A tyrosine on a loop of the target, a TonB C-terminal domain-containing protein from Hymenobacter, lies among aromatic side chains of the nanobody modelled against it. The rest of the site spreads across neighbouring strands, loops and part of a helix. The structures and binding outcomes described here are all predictions, with no affinity measurement behind them.

Target sequence: MTFFRSSRRLALAGCVFLAATGAAAAQTMSNAVRAAPTPDSAKVYTYVEQMPQLPGKASIVASIQQGVAPGSGCSGKVFVYFVVGPSGTVKDAKVIKGPDGGCNAAVLAAVRKLPRFRSGRQNGKPVAVSYTVPLTF

Starting nanobody (VHH): QVQLQESGGGLVQAGGSLRLSCAASGYTDDIYLMGWYRQAPGKEREFVAAIDLIDRATYADSVKGRFTISRDNAKNTVYLQMNSLKPEDTAVYYCAAFEATPSGEPNYWGQGTQVTVSS

Backbone model:
Amino acid sequence: MTFFRSSRRLALAGCVFLAATGAAAAQTMSNAVRAAPTPDSAKVYTYVEQMPQLPGKASIVASIQQGVAPGSGCSGKVFVYFVVGPSGTVKDAKVIKGPDGGCNAAVLAAVRKLPRFRSGRQNGKPVAVSYTVPLTF
Amino acid sequence: QVQLQESGGGLVQAGGSLRLSCAASGYTDDIYLMGWYRQAPGKEREFVAAIDLIDRATYADSVKGRFTISRDNAKNTVYLQMNSLKPEDTAVYYCAAFEATPSGEPNYWGQGTQVTVSS
Repeated sequence: MTFFRSSRRLALAGCVFLAATGAAAAQTMSNAVRAAPTPDSAKVYTYVEQMPQLPGKASIVASIQQGVAPGSGCSGKVFVYFVVGPSGTVKDAKVIKGPDGGCNAAVLAAVRKLPRFRSGRQNGKPVAVSYTVPLTF
Repeated sequence: QVQLQESGGGLVQAGGSLRLSCAASGYTDDIYLMGWYRQAPGKEREFVAAIDLIDRATYADSVKGRFTISRDNAKNTVYLQMNSLKPEDTAVYYCAAFEATPSGEPNYWGQGTQVTVSS
């Protein structure tokens, strides 16, 4: 039994009553409480219990490389940084190392066109997760 | 295919230190994150630490402040400096490497190196 993602399936069988009690508590608090703020997502994780996923479980590197326009002048290794936010949207993209010219811009454009991820989760909460990934042209 | 080889394990008294190394060889071009896991007798394998290509590190709460992960870009090697060791740190330590695949789980594992901390 791997400790990594497997505990989720076992926990589902035991959680039947939580929904009923949670609903009652939420009704009692709705007149007096502001929605509890979602955790401040200023913290950006490098590794979390559940890492972000692209739709259809697509490869992140392959999806970026396929999005780079032909003829952009990319060669060699390009290292790109980006953040998958708690909502699954990509932000803060930048090229850490790459050839100059149009390649870096084409890589950033490809990263910004990635579809929304299933966000990463830590302790059951959606969080921001950063990637620094190598692209080889 | 990537191969990971750990070294540096051994027997040490509580309060002591060890430094683990993990050398990666083969086709390493797609690796974006390397790290360490450990498995104590009778327990599940657990995350210890990971480091990315720009030296940002993540640690399990149980090792923060005592363990430091680092890497040497030129050698495709990661290190785990383990200080203030406790008997609870006794485990087989595994090096792991990640490609940005859909599972989010390590793609490659080393064979493991034994760390034993005596009281």

Residues are numbered sequentially along each chain, not by an antibody scheme. The tyrosine is target Y47, which rests against binder F47 and F98 and forms a hydrogen bond with binder Y37. Around it, the nanobody's CDR1 loop meets target K77, Y131 and V133, CDR2 reaches target T46, Y81 and P134, and CDR3 runs past target Q53, K57 and I60.

## Round 1: D29→F

With D29→F in CDR1, the nanobody is expected to be a far weaker binder than the starting design. Binder D29 lies against K77, on a target strand, and forms a salt bridge with it. Phenylalanine is bulky and uncharged, so loss of that pairing is a likely cause, although the variant cannot be placed reliably enough to read its contacts. The starting sequence remains the working design.

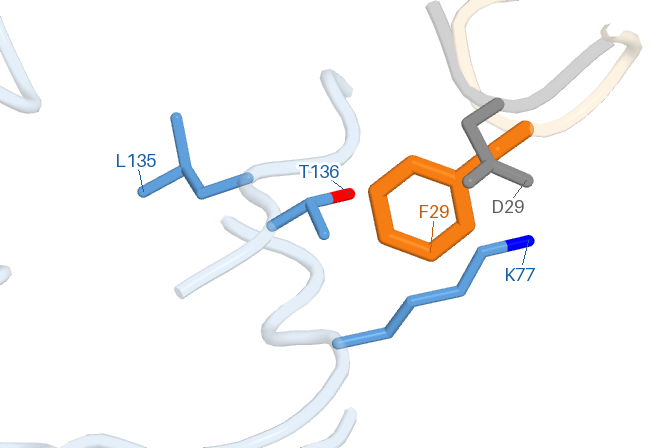
D29→F near target K77, L135 and T136, with the variant laid onto the earlier pose, the old side chain in gray, the new one in orange and target residues in blue. Only one of the repeated predictions is pictured each time, with dashes for its possible hydrogen bonds; the description keeps to bonds found in a majority of the models.

## Round 2: T101→G

T101→G, in CDR3, is expected to give a stronger binder. Neither residue keeps a steady contact with the target, so direct contacts do not explain the gain. The nanobody does shift on the site, and glycine may let the loop adopt a backbone shape that threonine resists. The change enters the working design.

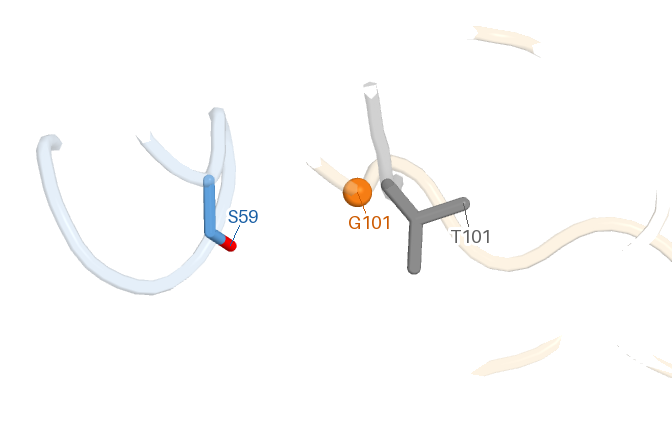
T101→G beside target S59.

## Round 3: G101→V

The G101→V variant is expected to be a weaker binder than the working design. The pose moves, but valine finds no lasting partner on the target either. Like threonine, it branches next to the backbone, and both fare worse than glycine, which suggests that the loop needs freedom or room here. Glycine stays.

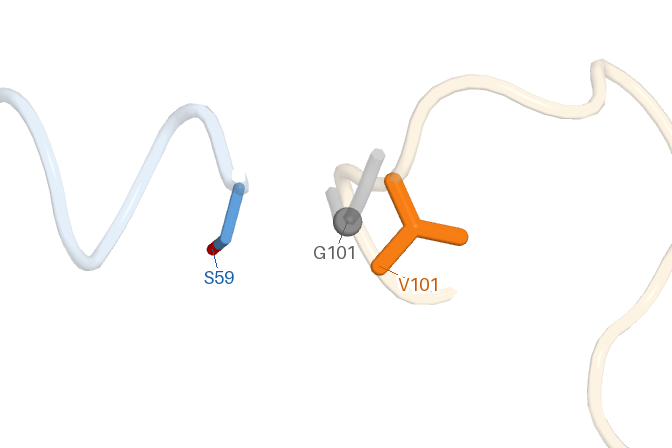
G101→V beside target S59.

## Round 4: D29→F

Made again with G101 in place, D29→F is expected to yield a much weaker binder. In a shifted pose, the ring lies against target K77, but the salt bridge is gone. Binder R56 also loses its hydrogen bonds to target S130 and the V44 backbone, and comes to rest on target Y81. Nonpolar contact with the lysine appears to be a poor substitute for an opposite charge, and D29 is retained.

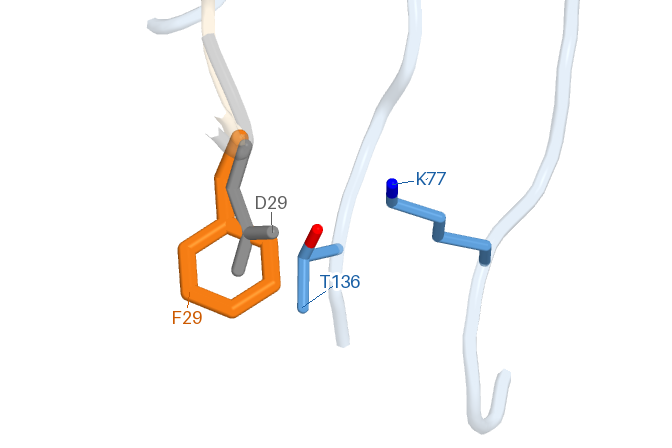
D29→F with target K77 and T136, the old binder laid onto the new pose.

## Round 5: Y27→F

After Y27→F in CDR1, the nanobody is expected to bind about as well as before. The change removes only a hydroxyl group, and although the pose adjusts, neither ring engages the target consistently. The hydroxyl therefore seems to matter little to recognition. The working design keeps Y27.

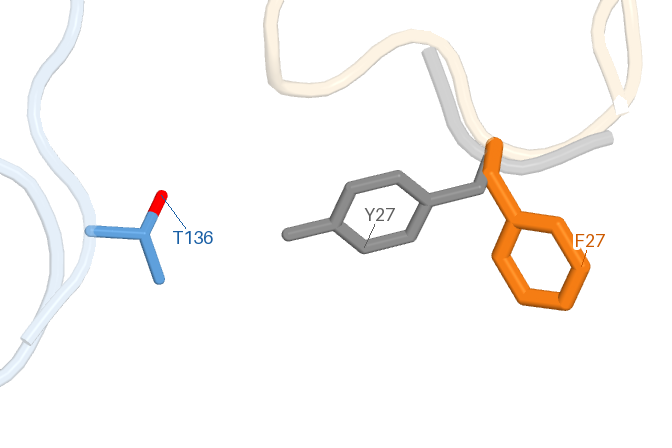
Y27→F near target T136.

## Round 6: E105→W

A weaker binder is expected from E105→W in CDR3. The glutamate has no steady partner on the target, whereas the tryptophan leans on target S30, outside the main site, as the pose shifts. The contacts alone do not explain the loss. The large ring may disturb how the loop sits, or the negative charge may be useful in itself. E105 stays.

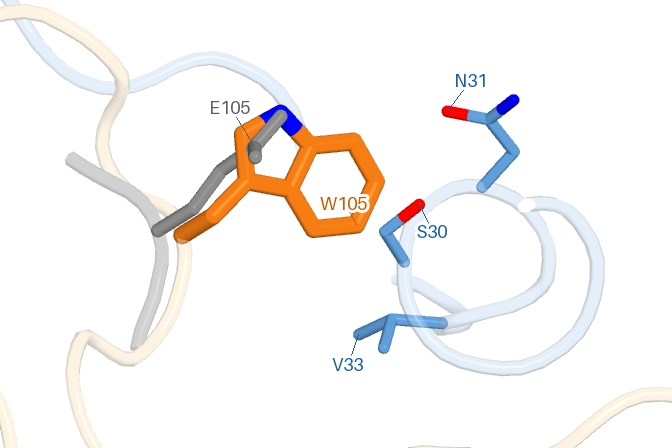
E105→W with target S30, N31 and V33, the old binder laid onto the new pose.

## Round 7: P102→I

P102→I, also in CDR3, is expected to make neither a stronger nor a weaker binder. The proline rests against target K57, and its backbone forms a hydrogen bond with target Q53. Isoleucine lacks that bond and only grazes K57.

As the pose shifts, binder A100 gains a backbone hydrogen bond with target V61 and contact with target V133, and the backbone of binder G101 pairs with that of target I60. Binder R56 meanwhile lets go of the target V44 backbone. Gains and losses plausibly cancel, and the change is not carried forward.

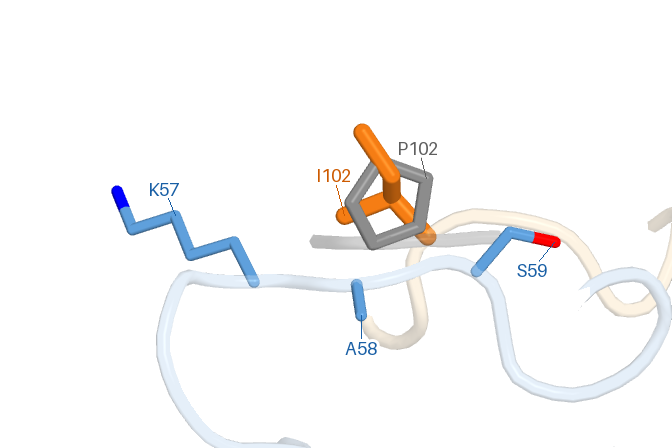
P102→I alongside target K57, A58 and S59.

## Round 8: A100→Y

With A100→Y in CDR3, the design is expected to be a far weaker binder. The alanine sits against I60, in a target helix, and their backbones share a hydrogen bond. No dependable pose emerges for the tyrosine variant. Backbones that approach so closely probably leave room for a methyl group but not a phenol ring. A100 is kept.

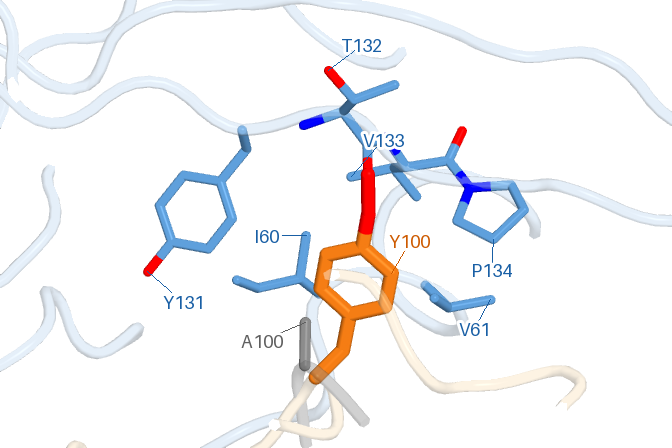
A100→Y among target I60, V61, Y131, T132, V133 and P134.

## Round 9: T58→Q

The CDR2 change T58→Q is expected to produce a stronger binder. In the working design, the threonine only brushes target T46 and Y47. With a shift in pose, glutamine lies against the Y47 ring and forms a hydrogen bond to the T46 backbone. Its greater length seems to close a gap, bringing an amide within reach of the target loop's main chain. Q58 joins G101 in the working design.

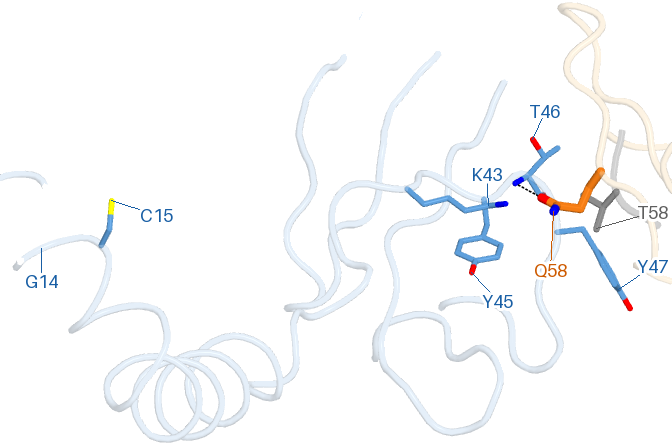
T58→Q with target K43, Y45, T46 and Y47, as well as G14 and C15.

## Round 10: D29→M

The nanobody carrying D29→M is expected to be a weaker binder. In an altered pose, methionine lies along target K77 and hydrogen-bonds to it through its own backbone, but cannot form the salt bridge. The penalty is smaller than those seen with phenylalanine, perhaps because a flexible chain is easier to accommodate. Both replacements point to the value of the charge, and aspartate remains.

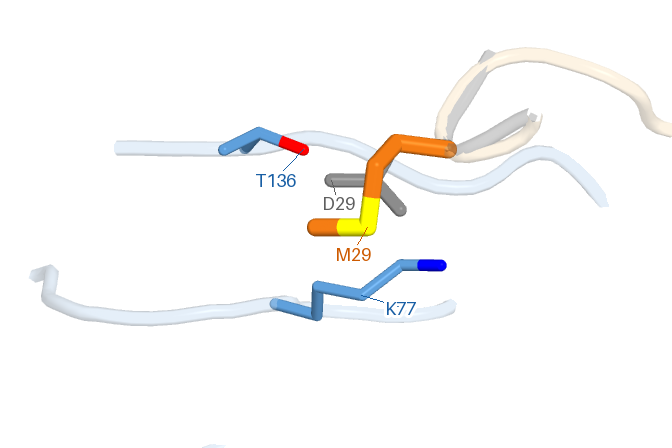
D29→M with target K77 and T136, the old binder laid onto the new pose.

## Round 11: R56→T

R56→T in CDR2 leaves predicted binding about the same. The arginine forms hydrogen bonds with target Y81, S130 and the V44 backbone, while threonine merely skims target T46. In the shifted pose, binder Q58 gains a hydrogen bond to the target Y47 backbone, which may compensate. The arginine's bonds may also be worth little once the cost of ordering a long, hydrated side chain is paid. The working design retains R56.

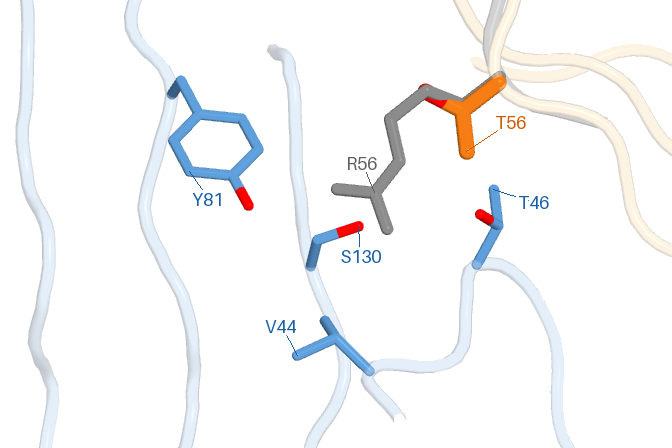
R56→T amid target V44, T46, Y81 and S130.

## Round 12: E105→D

An equally good binder, or nearly so, is expected from E105→D. The side chain shortens but keeps its charge, and despite some movement of the pose, neither acid holds on to the target. Set beside the tryptophan result, this suggests that a modest, acidic side chain suits the position better than a large aromatic one. E105 is left in place.

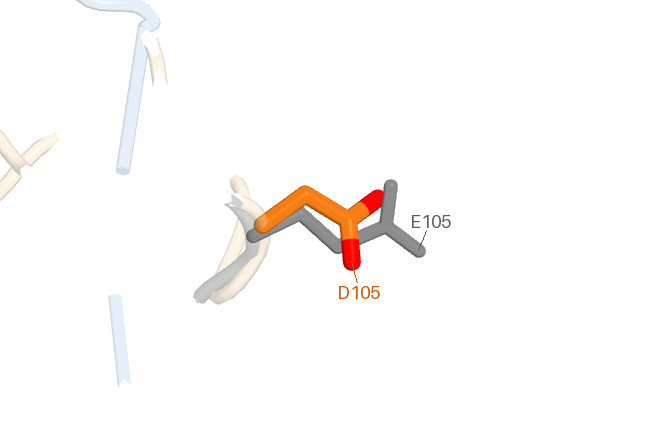
E105→D, the old binder laid onto the new pose, with no target residue near enough to draw.

## Round 13: Q58→N

Q58→N is expected to make the nanobody a weaker binder. Asparagine offers the same amide on a shorter chain. As the pose shifts, it bonds to the backbone of target Y47 instead of T46 and gives up glutamine's packing against Y47. Since threonine also does worse than glutamine, the position seems to need enough length to bond and pack at once. Glutamine is kept.

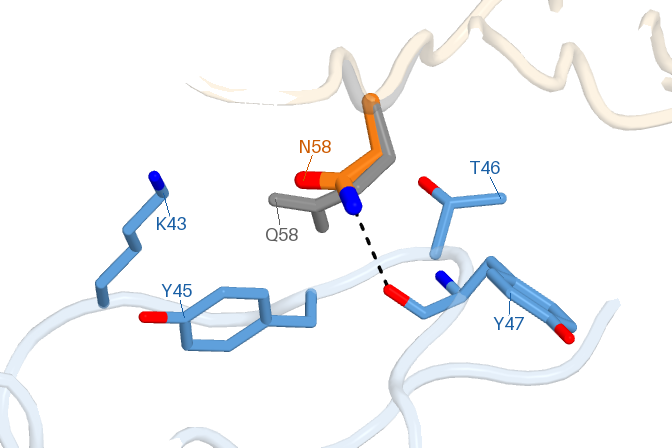
Q58→N with target K43, Y45, T46 and Y47, the old binder laid onto the new pose.

## Round 14: I54→T

With I54→T in CDR2, a weaker binder is expected. Isoleucine presses against Y81 on a target strand. In the variant's altered pose, threonine meets target T132 instead, and binder R56 loses its hydrogen bond to Y81. That bond was dispensable in round 11, so the likelier cause is the loss of nonpolar cover for the aromatic ring. I54 stays.

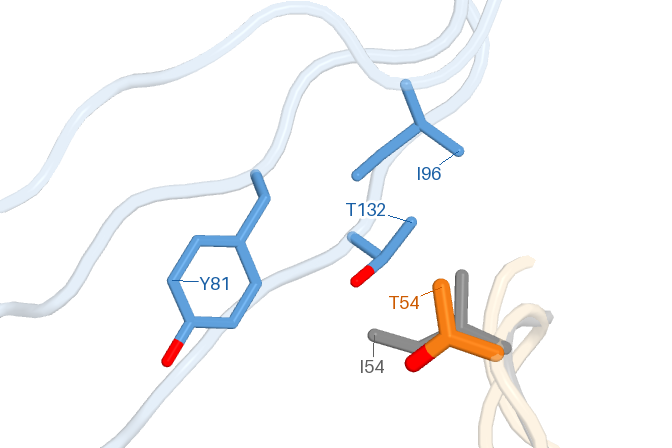
I54→T near target Y81, I96 and T132.

## Round 15: P102→W

The P102→W variant is expected to be a stronger binder. Tryptophan preserves both the backbone hydrogen bond to target Q53 and the packing against target K57. The pose shifts, adding backbone hydrogen bonds between binder A100 and target V61 and between binder G101 and target I60, while A100 also meets target V133.

Isoleucine brought the same additions without a net benefit, so they cannot be the whole explanation. The difference may be that tryptophan gains them while keeping the existing contacts, its broad ring being well suited to lie along a lysine. W102 enters the working design.

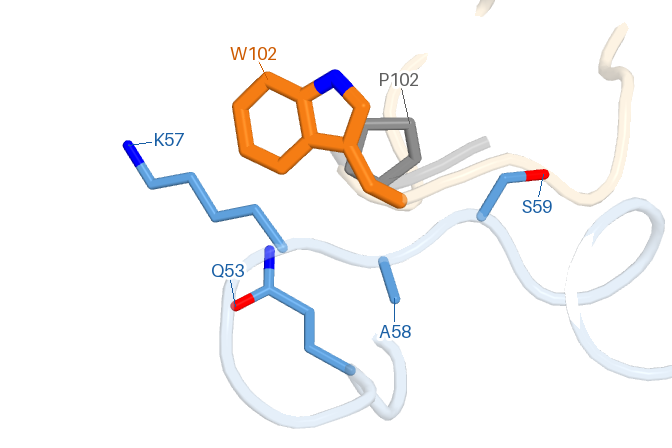
P102→W alongside target Q53, K57, A58 and S59.

## Round 16: A100→Y

Repeated with Q58 and W102 present, A100→Y is again expected to give a far weaker binder. The alanine now nestles against target I60 and V133, with its backbone bonded to those of target I60 and V61. The tyrosine variant once more cannot be positioned with confidence, so crowding remains an inference, though it fits both attempts. Alanine is retained.

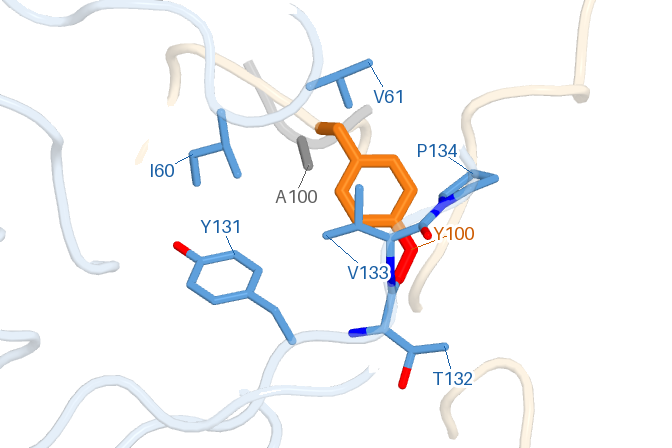
A100→Y with target I60 and V61 and the strand residues Y131, T132, V133 and P134.

## What the target favors

The best design of the series carries T58→Q/T101→G/P102→W. It is expected to be a far stronger binder than the starting nanobody, and its interface is modelled with confidence.

Final sequence: QVQLQESGGGLVQAGGSLRLSCAASGYTDDIYLMGWYRQAPGKEREFVAAIDLIDRAQYADSVKGRFTISRDNAKNTVYLQMNSLKPEDTAVYYCAAFEAGWSGEPNYWGQGTQVTVSS

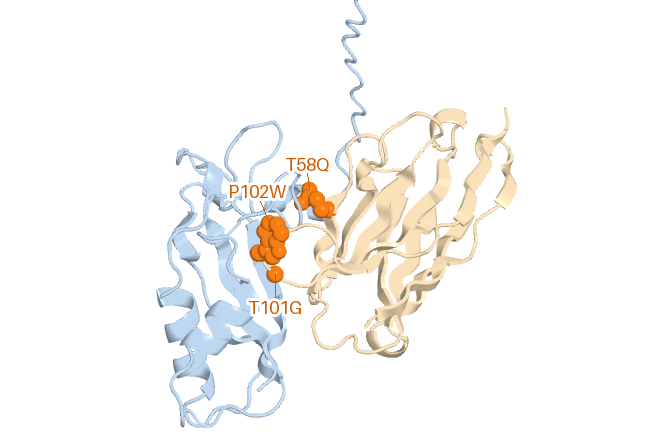
The whole final complex, with the target in pale blue, the binder in pale orange and the side chains that differ from the start as orange spheres.

The predictions favor a binder that surrounds target Y47, here with L33, Y37, F47, F98 and Q58. Of these, only position 58 was varied, and glutamine, which also reaches the target T46 backbone, does better than the shorter threonine or asparagine. Along the target's strands, the predictions favor aspartate at binder position 29 opposite K77 and a nonpolar side chain at 54 against Y81. Binder Y32 and L53 cover more of that surface, though their contribution is untested.

In CDR3, the favored arrangement is a small alanine at 100 and glycine at 101, with backbone pairing to the target helix at I60 and V61, followed by tryptophan at 102 against target K57. Binder positions 27, 56 and 105 tolerate phenylalanine, threonine and aspartate, respectively. For predicted affinity, the things to avoid are an uncharged replacement at 29, a small polar residue at 54, a short side chain at 58, branching at 101, and a large ring at 105 or, especially, at 29 or 100.